# Mutating a minibinder against endoribonuclease YbeY

The target is endoribonuclease YbeY from Pseudomonadota: MDNAIEVQLSLDDELVPDGPRITAWVDCALKSVQKRAVSITVRVVTQDEMQNLNVRFRNQNSATNVLSFPSDNFGSQRTGVSGDIVVCSVVVQTEAQEQNKAADAHWAHIIIHGVLHLCGYDHITDAVATDMESLEVLILRQLGFPDPYQLR

The starting design is a 68-residue minibinder: MLTDEQMAILREFFESPAFKAKAATKSKPEQGRLELMGYFTYKKLLDNGISEKEDVVAALKQRIANVV

The two are predicted to dock like this:
Amino acid sequence: MDNAIEVQLSLDDELVPDGPRITAWVDCALKSVQKRAVSITVRVVTQDEMQNLNVRFRNQNSATNVLSFPSDNFGSQRTGVSGDIVVCSVVVQTEAQEQNKAADAHWAHIIIHGVLHLCGYDHITDAVATDMESLEVLILRQLGFPDPYQLR
Amino acid sequence: MLTDEQMAILREFFESPAFKAKAATKSKPEQGRLELMGYFTYKKLLDNGISEKEDVVAALKQRIANVV
């Protein structure tokens, strides 16, 4: 069963990775944890779109780089994953610059992080956080990206 | 972006019993994330050719019911 992944980009931001790249990162993350996408949507929002949403909905989540909204996949196999990942491009770009990271490496990390959240990983305890970060490092290495948790 | 009419439909949905029941189980920041999810679900429906109000509202209700 092939992964069902939809990527919705704003074409206003030329520094955002293209859909095929994002799809490849989502695919790699899912395969690494033995899951399949029943229905995953990745939506990249711009600063202008996020500001508009904050005005219209009075949303106070301005500092978040990625949001994951897991959903029930109704009758799908237990390896199936459904949900939405929303990424704010400006926050990701700003973080990459502030942390002296290559933009594509930071983007890949953020997308993989969002996918793992959809798969049920979290940072609630130190032990669970270590497991998630270790998976992120392994997945990023398979994609050719450095360990994002190294302080250099 | 959604039109003003589409935004009004979405805001009406946020006042519905279906949305309010789910939102009541969540913290204030999580409630904001639910509203964002509703917005992006609407955009996804439009991208897939689903634009009639009753179809959109039905899909939004199903999506909010599926929130973990």

Every structure and every change in binding here is a prediction, not a measurement.

Step 1. Modeling suggests that with Met37→Ser the binder loses affinity for the target. Met37 sits on the binder's third helix and rests against the target's Phe69. The serine variant cannot be placed on the target with confidence, but a short, polar side chain is presumably a poor substitute for methionine beside an aromatic ring. The starting design remains the incumbent, the best design so far and the one on which the next mutation is made.

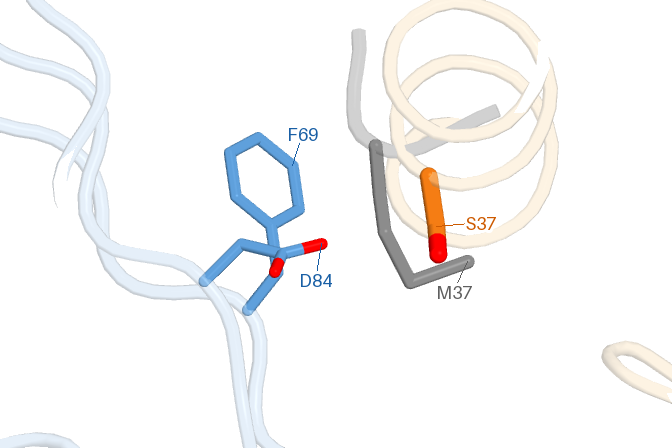
Met37→Ser near the target's Phe69 and Asp84, with the old side chain in gray, the new one in orange and target residues in blue. Each close-up shows one of several predicted models, with close polar atoms joined by dashes; the discussion ignores those that don't recur across predictions.

Step 2. The Arg33→Leu variant is predicted to gain affinity. Arg33, also on the third helix, lies against the target's Leu67 and Phe69, whereas leucine leans on the target's Arg58. Elsewhere, binder Leu36 picks up Phe69, binder Lys44 forms a salt bridge with target Asp84, and binder Asp47 settles against target Gln8. A nonpolar side chain may simply be a better neighbor for Arg58 than a second positive charge. This variant becomes the incumbent.

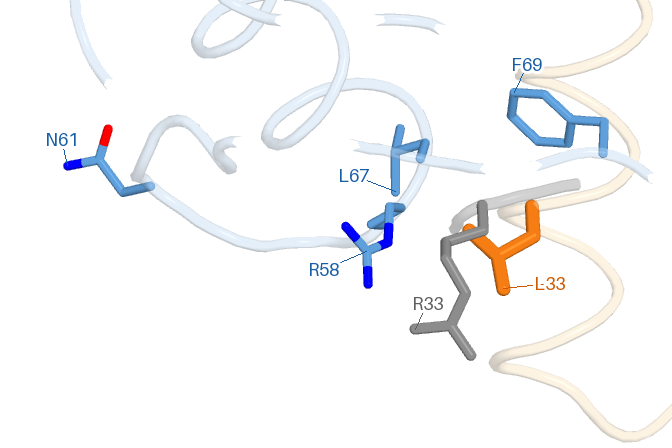
Arg33→Leu among the target's Arg58, Asn61, Leu67 and Phe69.

Step 3. Against the incumbent, Arg11→Asp is predicted to make a better binder. On the first helix, Arg11 holds a positive charge close to the target's Arg56, and aspartate forms a salt bridge with that same residue. Turning repulsion into attraction is the likely source of the gain. The backbone of binder Met1 also acquires a hydrogen bond to target Glu49, while binder Tyr39 loses touch with target Phe57. Asp11 is carried forward.

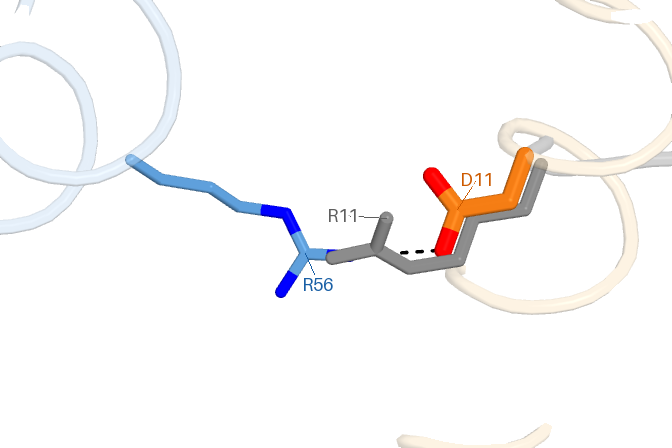
Arg11→Asp beside the target's Arg56.

Step 4. Arg63→Lys in the fourth helix: expected to be a far poorer binder than the incumbent. Arg63 hydrogen-bonds to the backbone of the target's Phe69 and Pro70, lies against Ser71 and pairs with Asp84. Lysine keeps that salt bridge and hydrogen-bonds to Ser71, but the backbone bonds disappear. Charge alone seems insufficient here, probably because arginine's broad guanidinium group can reach an arrangement of partners that lysine's single amine cannot. Arg63 stays.

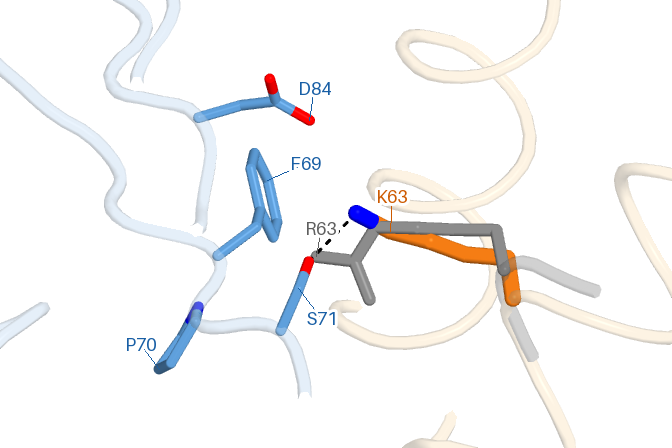
Arg63→Lys with the target's Phe69, Pro70, Ser71 and Asp84.

Step 5. Next come Gly32→Leu and Arg63→Tyr together, and the predicted call is sharply reduced binding. In the incumbent, Gly32 only grazes the target's Phe57 and Arg58, while Arg63 holds the target's loop backbone and Asp84. No reliable pose emerges for the variant. Leucine might crowd the interface and tyrosine cannot supply arginine's charge, but the two effects cannot be separated. Neither mutation is kept.

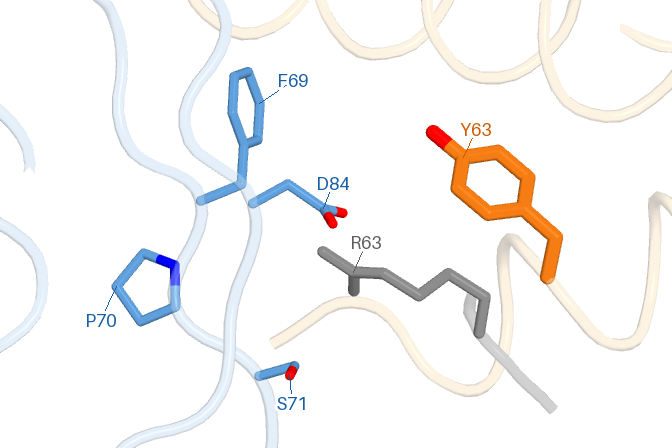
Arg63→Tyr near the target's Phe69, Pro70, Ser71 and Asp84.

Step 6. Modeling suggests that Tyr39→Met costs the binder a great deal of affinity. From the third helix, Tyr39 hydrogen-bonds to the target's Glu49 and presses against both Glu49 and Leu53. Where the variant would sit is uncertain. Methionine is hydrophobic but has neither a ring nor a hydroxyl, so the loss may reflect a site that uses both parts of tyrosine. The incumbent stands.

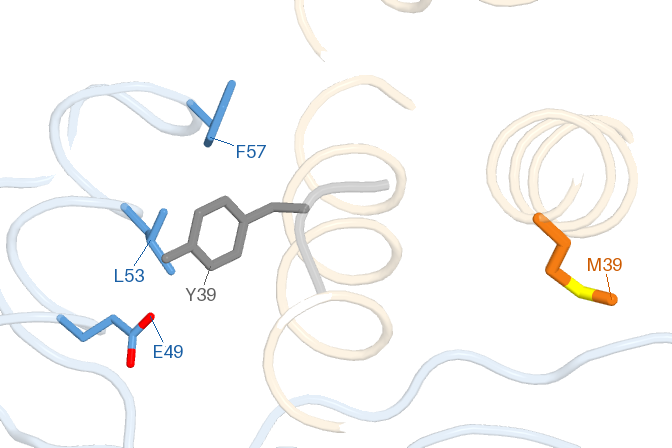
Tyr39→Met laid onto the earlier design's pose, with the target's Glu49, Leu53 and Phe57.

Step 7. The Asn48→Lys variant is predicted to lose affinity by a wide margin. Asn48, on the third helix, makes only glancing contact with the target's Glu6, and the variant yields no trustworthy complex. A lysine near a glutamate looks favorable on paper, so the contacts do not explain this result. The mutation is dropped.

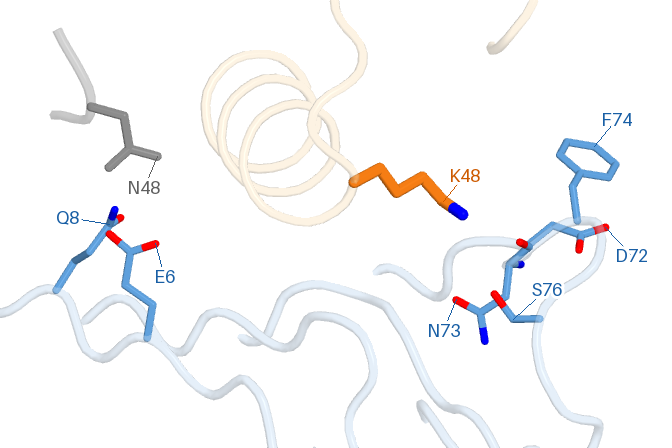
Asn48→Lys laid onto the earlier design's pose, with target residues including Glu6, Gln8, Asp72 and Phe74.

Step 8. Against the incumbent, Glu35→Lys with Leu36→Ile is predicted to give a better binder. Position 35 touches the target's Phe57 with either side chain. Isoleucine at 36 keeps leucine's contacts with the target's Leu53, Phe57, Arg58 and Phe69 and adds Leu67, which binder Leu33 now reaches too. Binder Met1 gives up its hydrogen bond to target Glu49, and binder Phe40 its contact with Phe69. Fuller coverage of this largely hydrophobic patch may outweigh those losses, though neither mutation can be credited alone. Both join the incumbent.

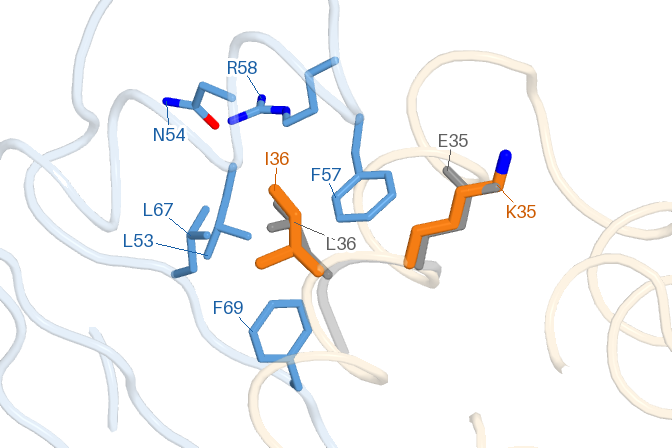
Glu35→Lys and Leu36→Ile with the target's Leu53, Asn54, Phe57, Arg58, Leu67 and Phe69.

Step 9. Pro29→Glu in the third helix: predicted to be on par with the incumbent. Proline has no lasting contact with the target, while glutamate forms a salt bridge with the target's Arg58. A new ion pair need not be a net gain, and this one perhaps only repays the cost of taking both charges away from water. Pro29 is retained.

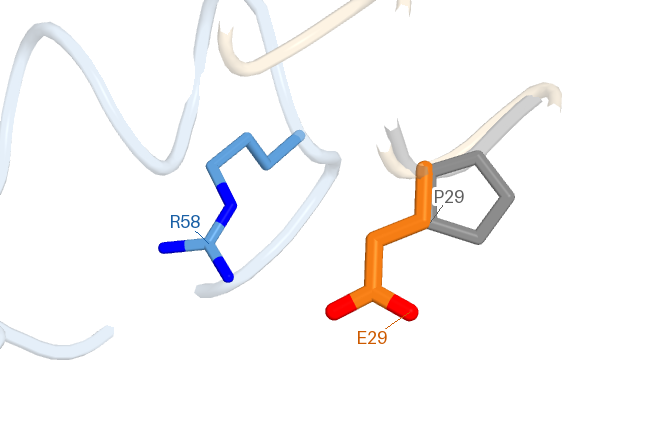
Pro29→Glu beside the target's Arg58.

Step 10. For Phe40→Tyr with Arg63→Glu, the predicted call is greatly reduced binding. Tyrosine preserves phenylalanine's contacts with the target's Arg43, Val45, Leu53 and Val86 and adds a hydrogen bond to Glu49. Glutamate at 63 loses all of arginine's contacts, and binder Met7 slips off target Phe57. Putting an acid where a base had paired with target Asp84 looks the likelier culprit, although this step does not isolate it. Both mutations are discarded.

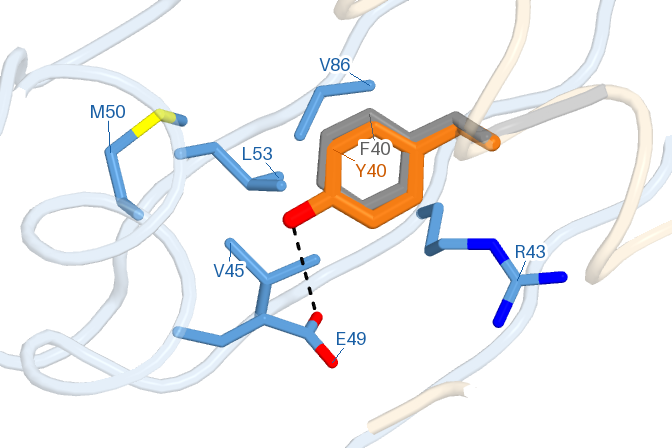
Phe40→Tyr among the target's Arg43, Val45, Glu49, Met50, Leu53 and Val86.

Step 11. Modeling suggests that upon Gly32→Ala the binder loses affinity. Glycine just brushes the target's Phe57 and Arg58. Alanine makes firmer contact with Arg58, but the neighboring binder residue, Leu33, loses target Leu67. Alanine normally suits a helix better than glycine, so the result hints that the third helix approaches too closely here for even a methyl group to fit comfortably. Gly32 stays.

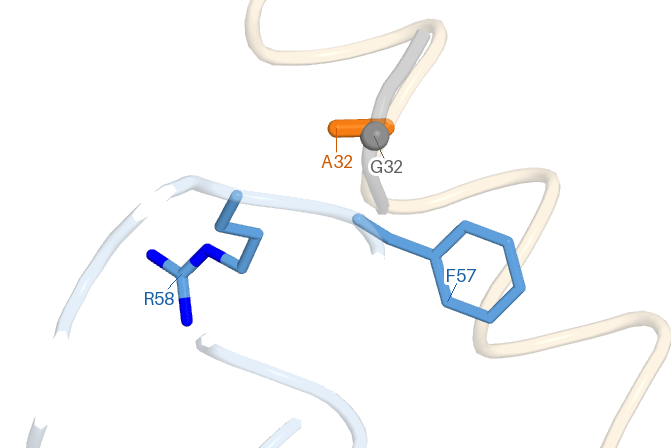
Gly32→Ala next to the target's Phe57 and Arg58.

Step 12. The variant carrying Phe40→Thr and Asp47→Gln is expected to lose much of its affinity. Phe40 nestles among the target's Arg43, Val45, Leu53 and Val86, but threonine meets Pro70 and Ser71 instead, suggesting that the binder has shifted. Asp47's salt bridge to target Arg43 goes, and glutamine finds no stable partner. Binder Tyr39 trades its packing against target Glu49 for Phe57, and binder Lys43 loses its salt bridge to Glu49. Either mutation could drive the rearrangement, and neither is kept.

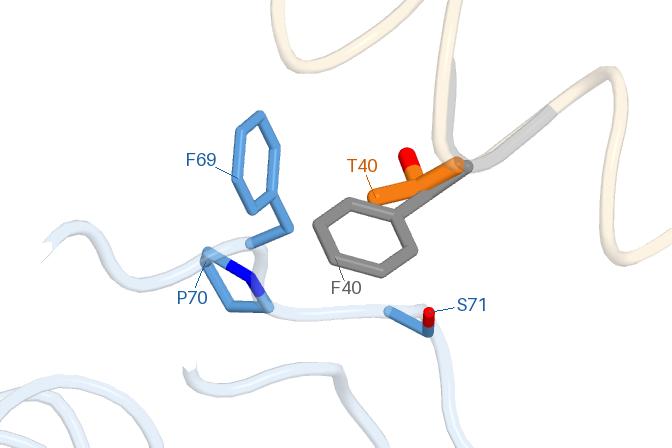
Phe40→Thr with the old binder laid onto the new pose, near the target's Phe69, Pro70 and Ser71.

Step 13. Against the incumbent, Met1→Lys with Asn48→Arg is predicted to leave binding about the same. The N-terminal methionine rests on the target's Glu49, whereas lysine only skims Glu49 and Asn52. Arginine at 48 turns a marginal contact with target Glu6 into a salt bridge, while binder Lys44 loses its hydrogen bond to target Thr41. Gains and losses may cancel. Since arginine is tolerated here, positive charge alone is unlikely to explain step 7. The incumbent is unchanged.

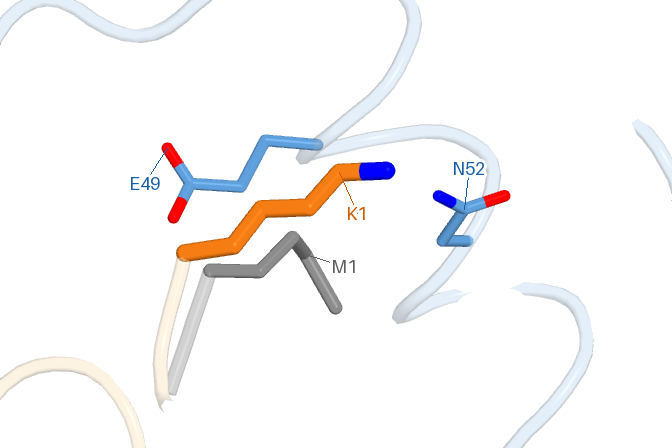
Met1→Lys near the target's Glu49 and Asn52.

Step 14. Met37→Pro in the binder: predicted to be a much poorer binder than the incumbent. Proline still touches the target's Phe69, and binder Arg63 even adds a hydrogen bond to target Ser71. However, binder Leu33 and Ile36 both lose target Leu67, and Ile36 also loses Phe57. Proline lacks the backbone amide hydrogen that a helix relies on, so it probably distorts the third helix and displaces its neighbors. Met37 remains.

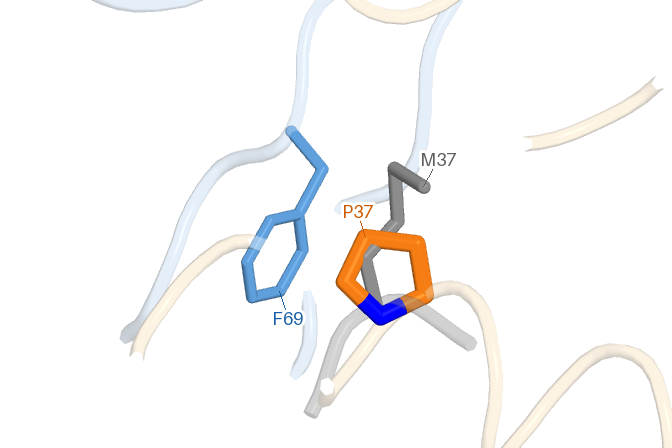
Met37→Pro beside the target's Phe69.

Step 15. This step pairs Phe14→Leu with Leu33→Glu, and the prediction is reduced binding. Leucine at 14, on the first helix, maintains the contact with target Phe57, though binder Met7 loses its own. Glutamate at 33 forms a salt bridge with target Arg58 but no longer reaches Leu67. Thinner hydrophobic packing at either site could be responsible, and as in step 9, a bridge to Arg58 comes with no overall gain. The pair is dropped.

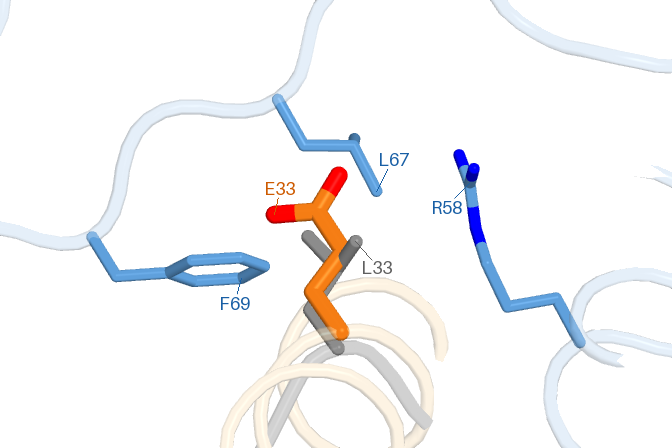
Leu33→Glu with the target's Arg58, Leu67 and Phe69.

Step 16. Modeling suggests that with Phe14→Ile and Tyr39→Asn the binder suffers a large loss of affinity. In the incumbent, Phe14 lies against target Phe57, and Tyr39 engages target Glu49 and Leu53. The variant gives up both aromatic rings, and its placement is too uncertain to read contacts from. The result agrees with the sensitivity of Tyr39 in step 6, though isoleucine at 14 may contribute. Neither mutation advances.

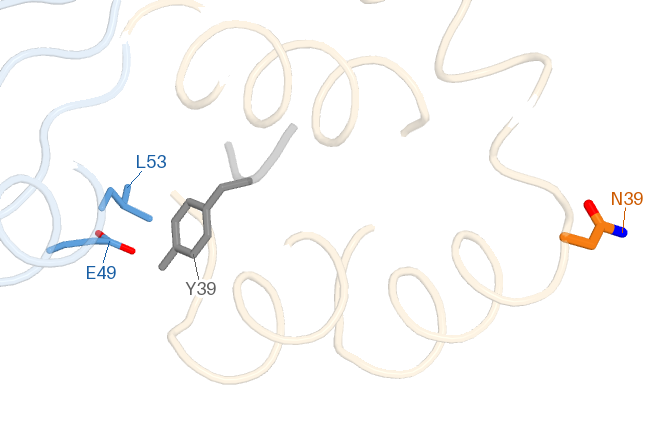
Tyr39→Asn laid onto the earlier design's pose, with the target's Glu49 and Leu53.

Step 17. The Ile36→Ser variant is computed to lose affinity. Isoleucine spans the target's Leu53, Phe57, Arg58, Leu67 and Phe69, whereas serine makes only faint contact with Phe57, Arg58 and Phe69. Binder Met7 also lets go of Phe57, and binder Leu33 of Leu67. Serine is probably too small and too polar to cover this oily surface. Ile36 is retained.

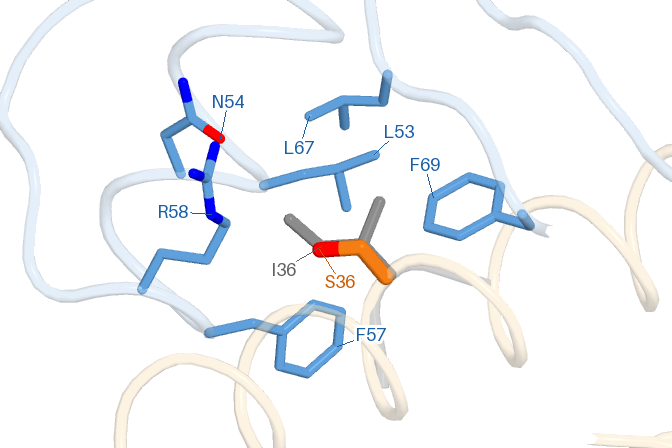
Ile36→Ser among the target's Leu53, Asn54, Phe57, Arg58, Leu67 and Phe69.

Step 18. Against the incumbent, Phe14→Tyr with Phe40→Val is predicted to leave a far poorer binder. Tyrosine at 14 still meets target Phe57. Valine at 40 holds on to target Val86 but falls short of Arg43, Val45 and Leu53. The contacts point to lost bulk at position 40 as the main cause, though a cost from the tyrosine cannot be excluded. The incumbent stands.

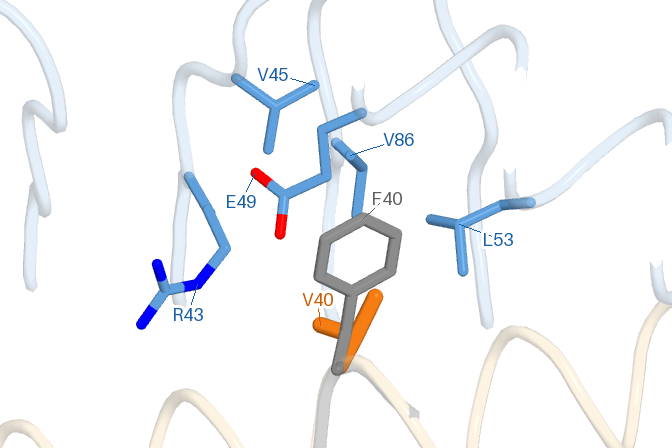
Phe40→Val with the target's Arg43, Val45, Glu49, Leu53 and Val86.

Step 19. Arg63→Met on its own: expected to be a poorer binder than the incumbent. Methionine replaces none of arginine's links to the target's Phe69, Pro70, Ser71 and Asp84. The binder's C-terminal Val68 also comes away from Pro70 and Ser71, although its Leu33 gains contact with Phe69. A long side chain apparently does little here without arginine's charged, hydrogen-bonding tip. Arg63 stays.

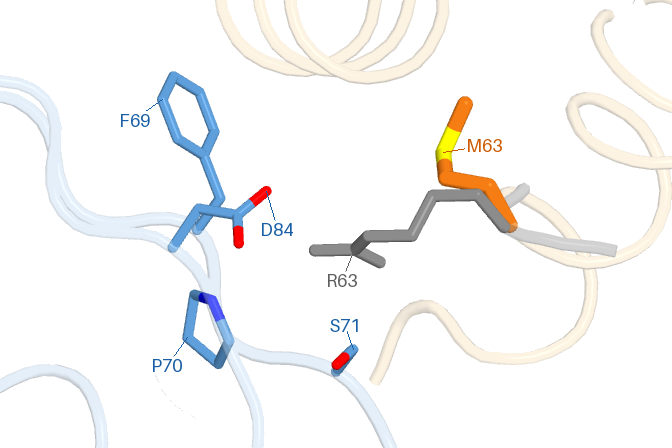
Arg63→Met near the target's Phe69, Pro70, Ser71 and Asp84.

The best design of the series is the incumbent from step 8, which carries Arg11→Asp, Arg33→Leu, Glu35→Lys and Leu36→Ile. It is predicted to bind far better than the starting design, and its interface is modeled with confidence.

Its sequence is: MLTDEQMAILDEFFESPAFKAKAATKSKPEQGLLKIMGYFTYKKLLDNGISEKEDVVAALKQRIANVV

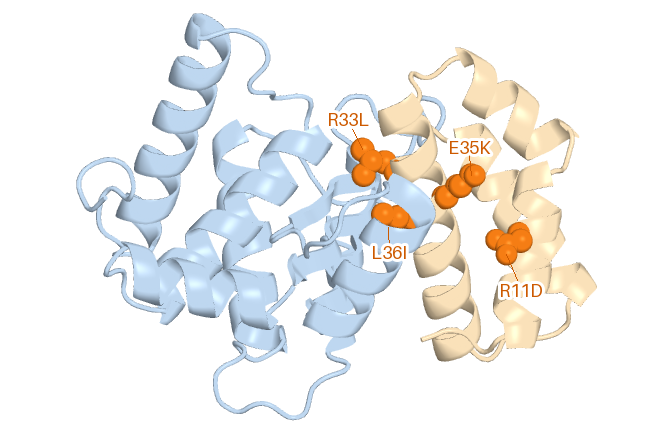
The whole final complex, with the target in pale blue, the binder in pale orange and the side chains that differ from the start as orange spheres.

The predictions favor a binder whose third helix lays nonpolar side chains across YbeY's Leu53, Phe57, Leu67 and Phe69. That means leucine at 33, a bulky aliphatic residue such as isoleucine at 36 and methionine at 37, with glycine at 32 apparently allowing a close approach. Farther along, they favor tyrosine at 39 to hydrogen-bond with target Glu49. A large aromatic at 40 also appears important for spanning the target's Arg43, Val45, Leu53 and Val86, though that evidence comes only from paired mutations.

Among the polar contacts, the predictions favor an acid at binder position 11, facing target Arg56, and specifically arginine at 63, where it ties the target's loop backbone to Asp84. Even lysine does not stand in for it. They disfavor shrinking the hydrophobic side chains, placing proline in the middle of the third helix, pointing positive charge at target Arg56 and, for reasons that are unclear, lysine at binder position 48. Extra salt bridges to the target's Arg58 or Glu6 bring no predicted gain in these variants, and do not appear worth trading any packing for.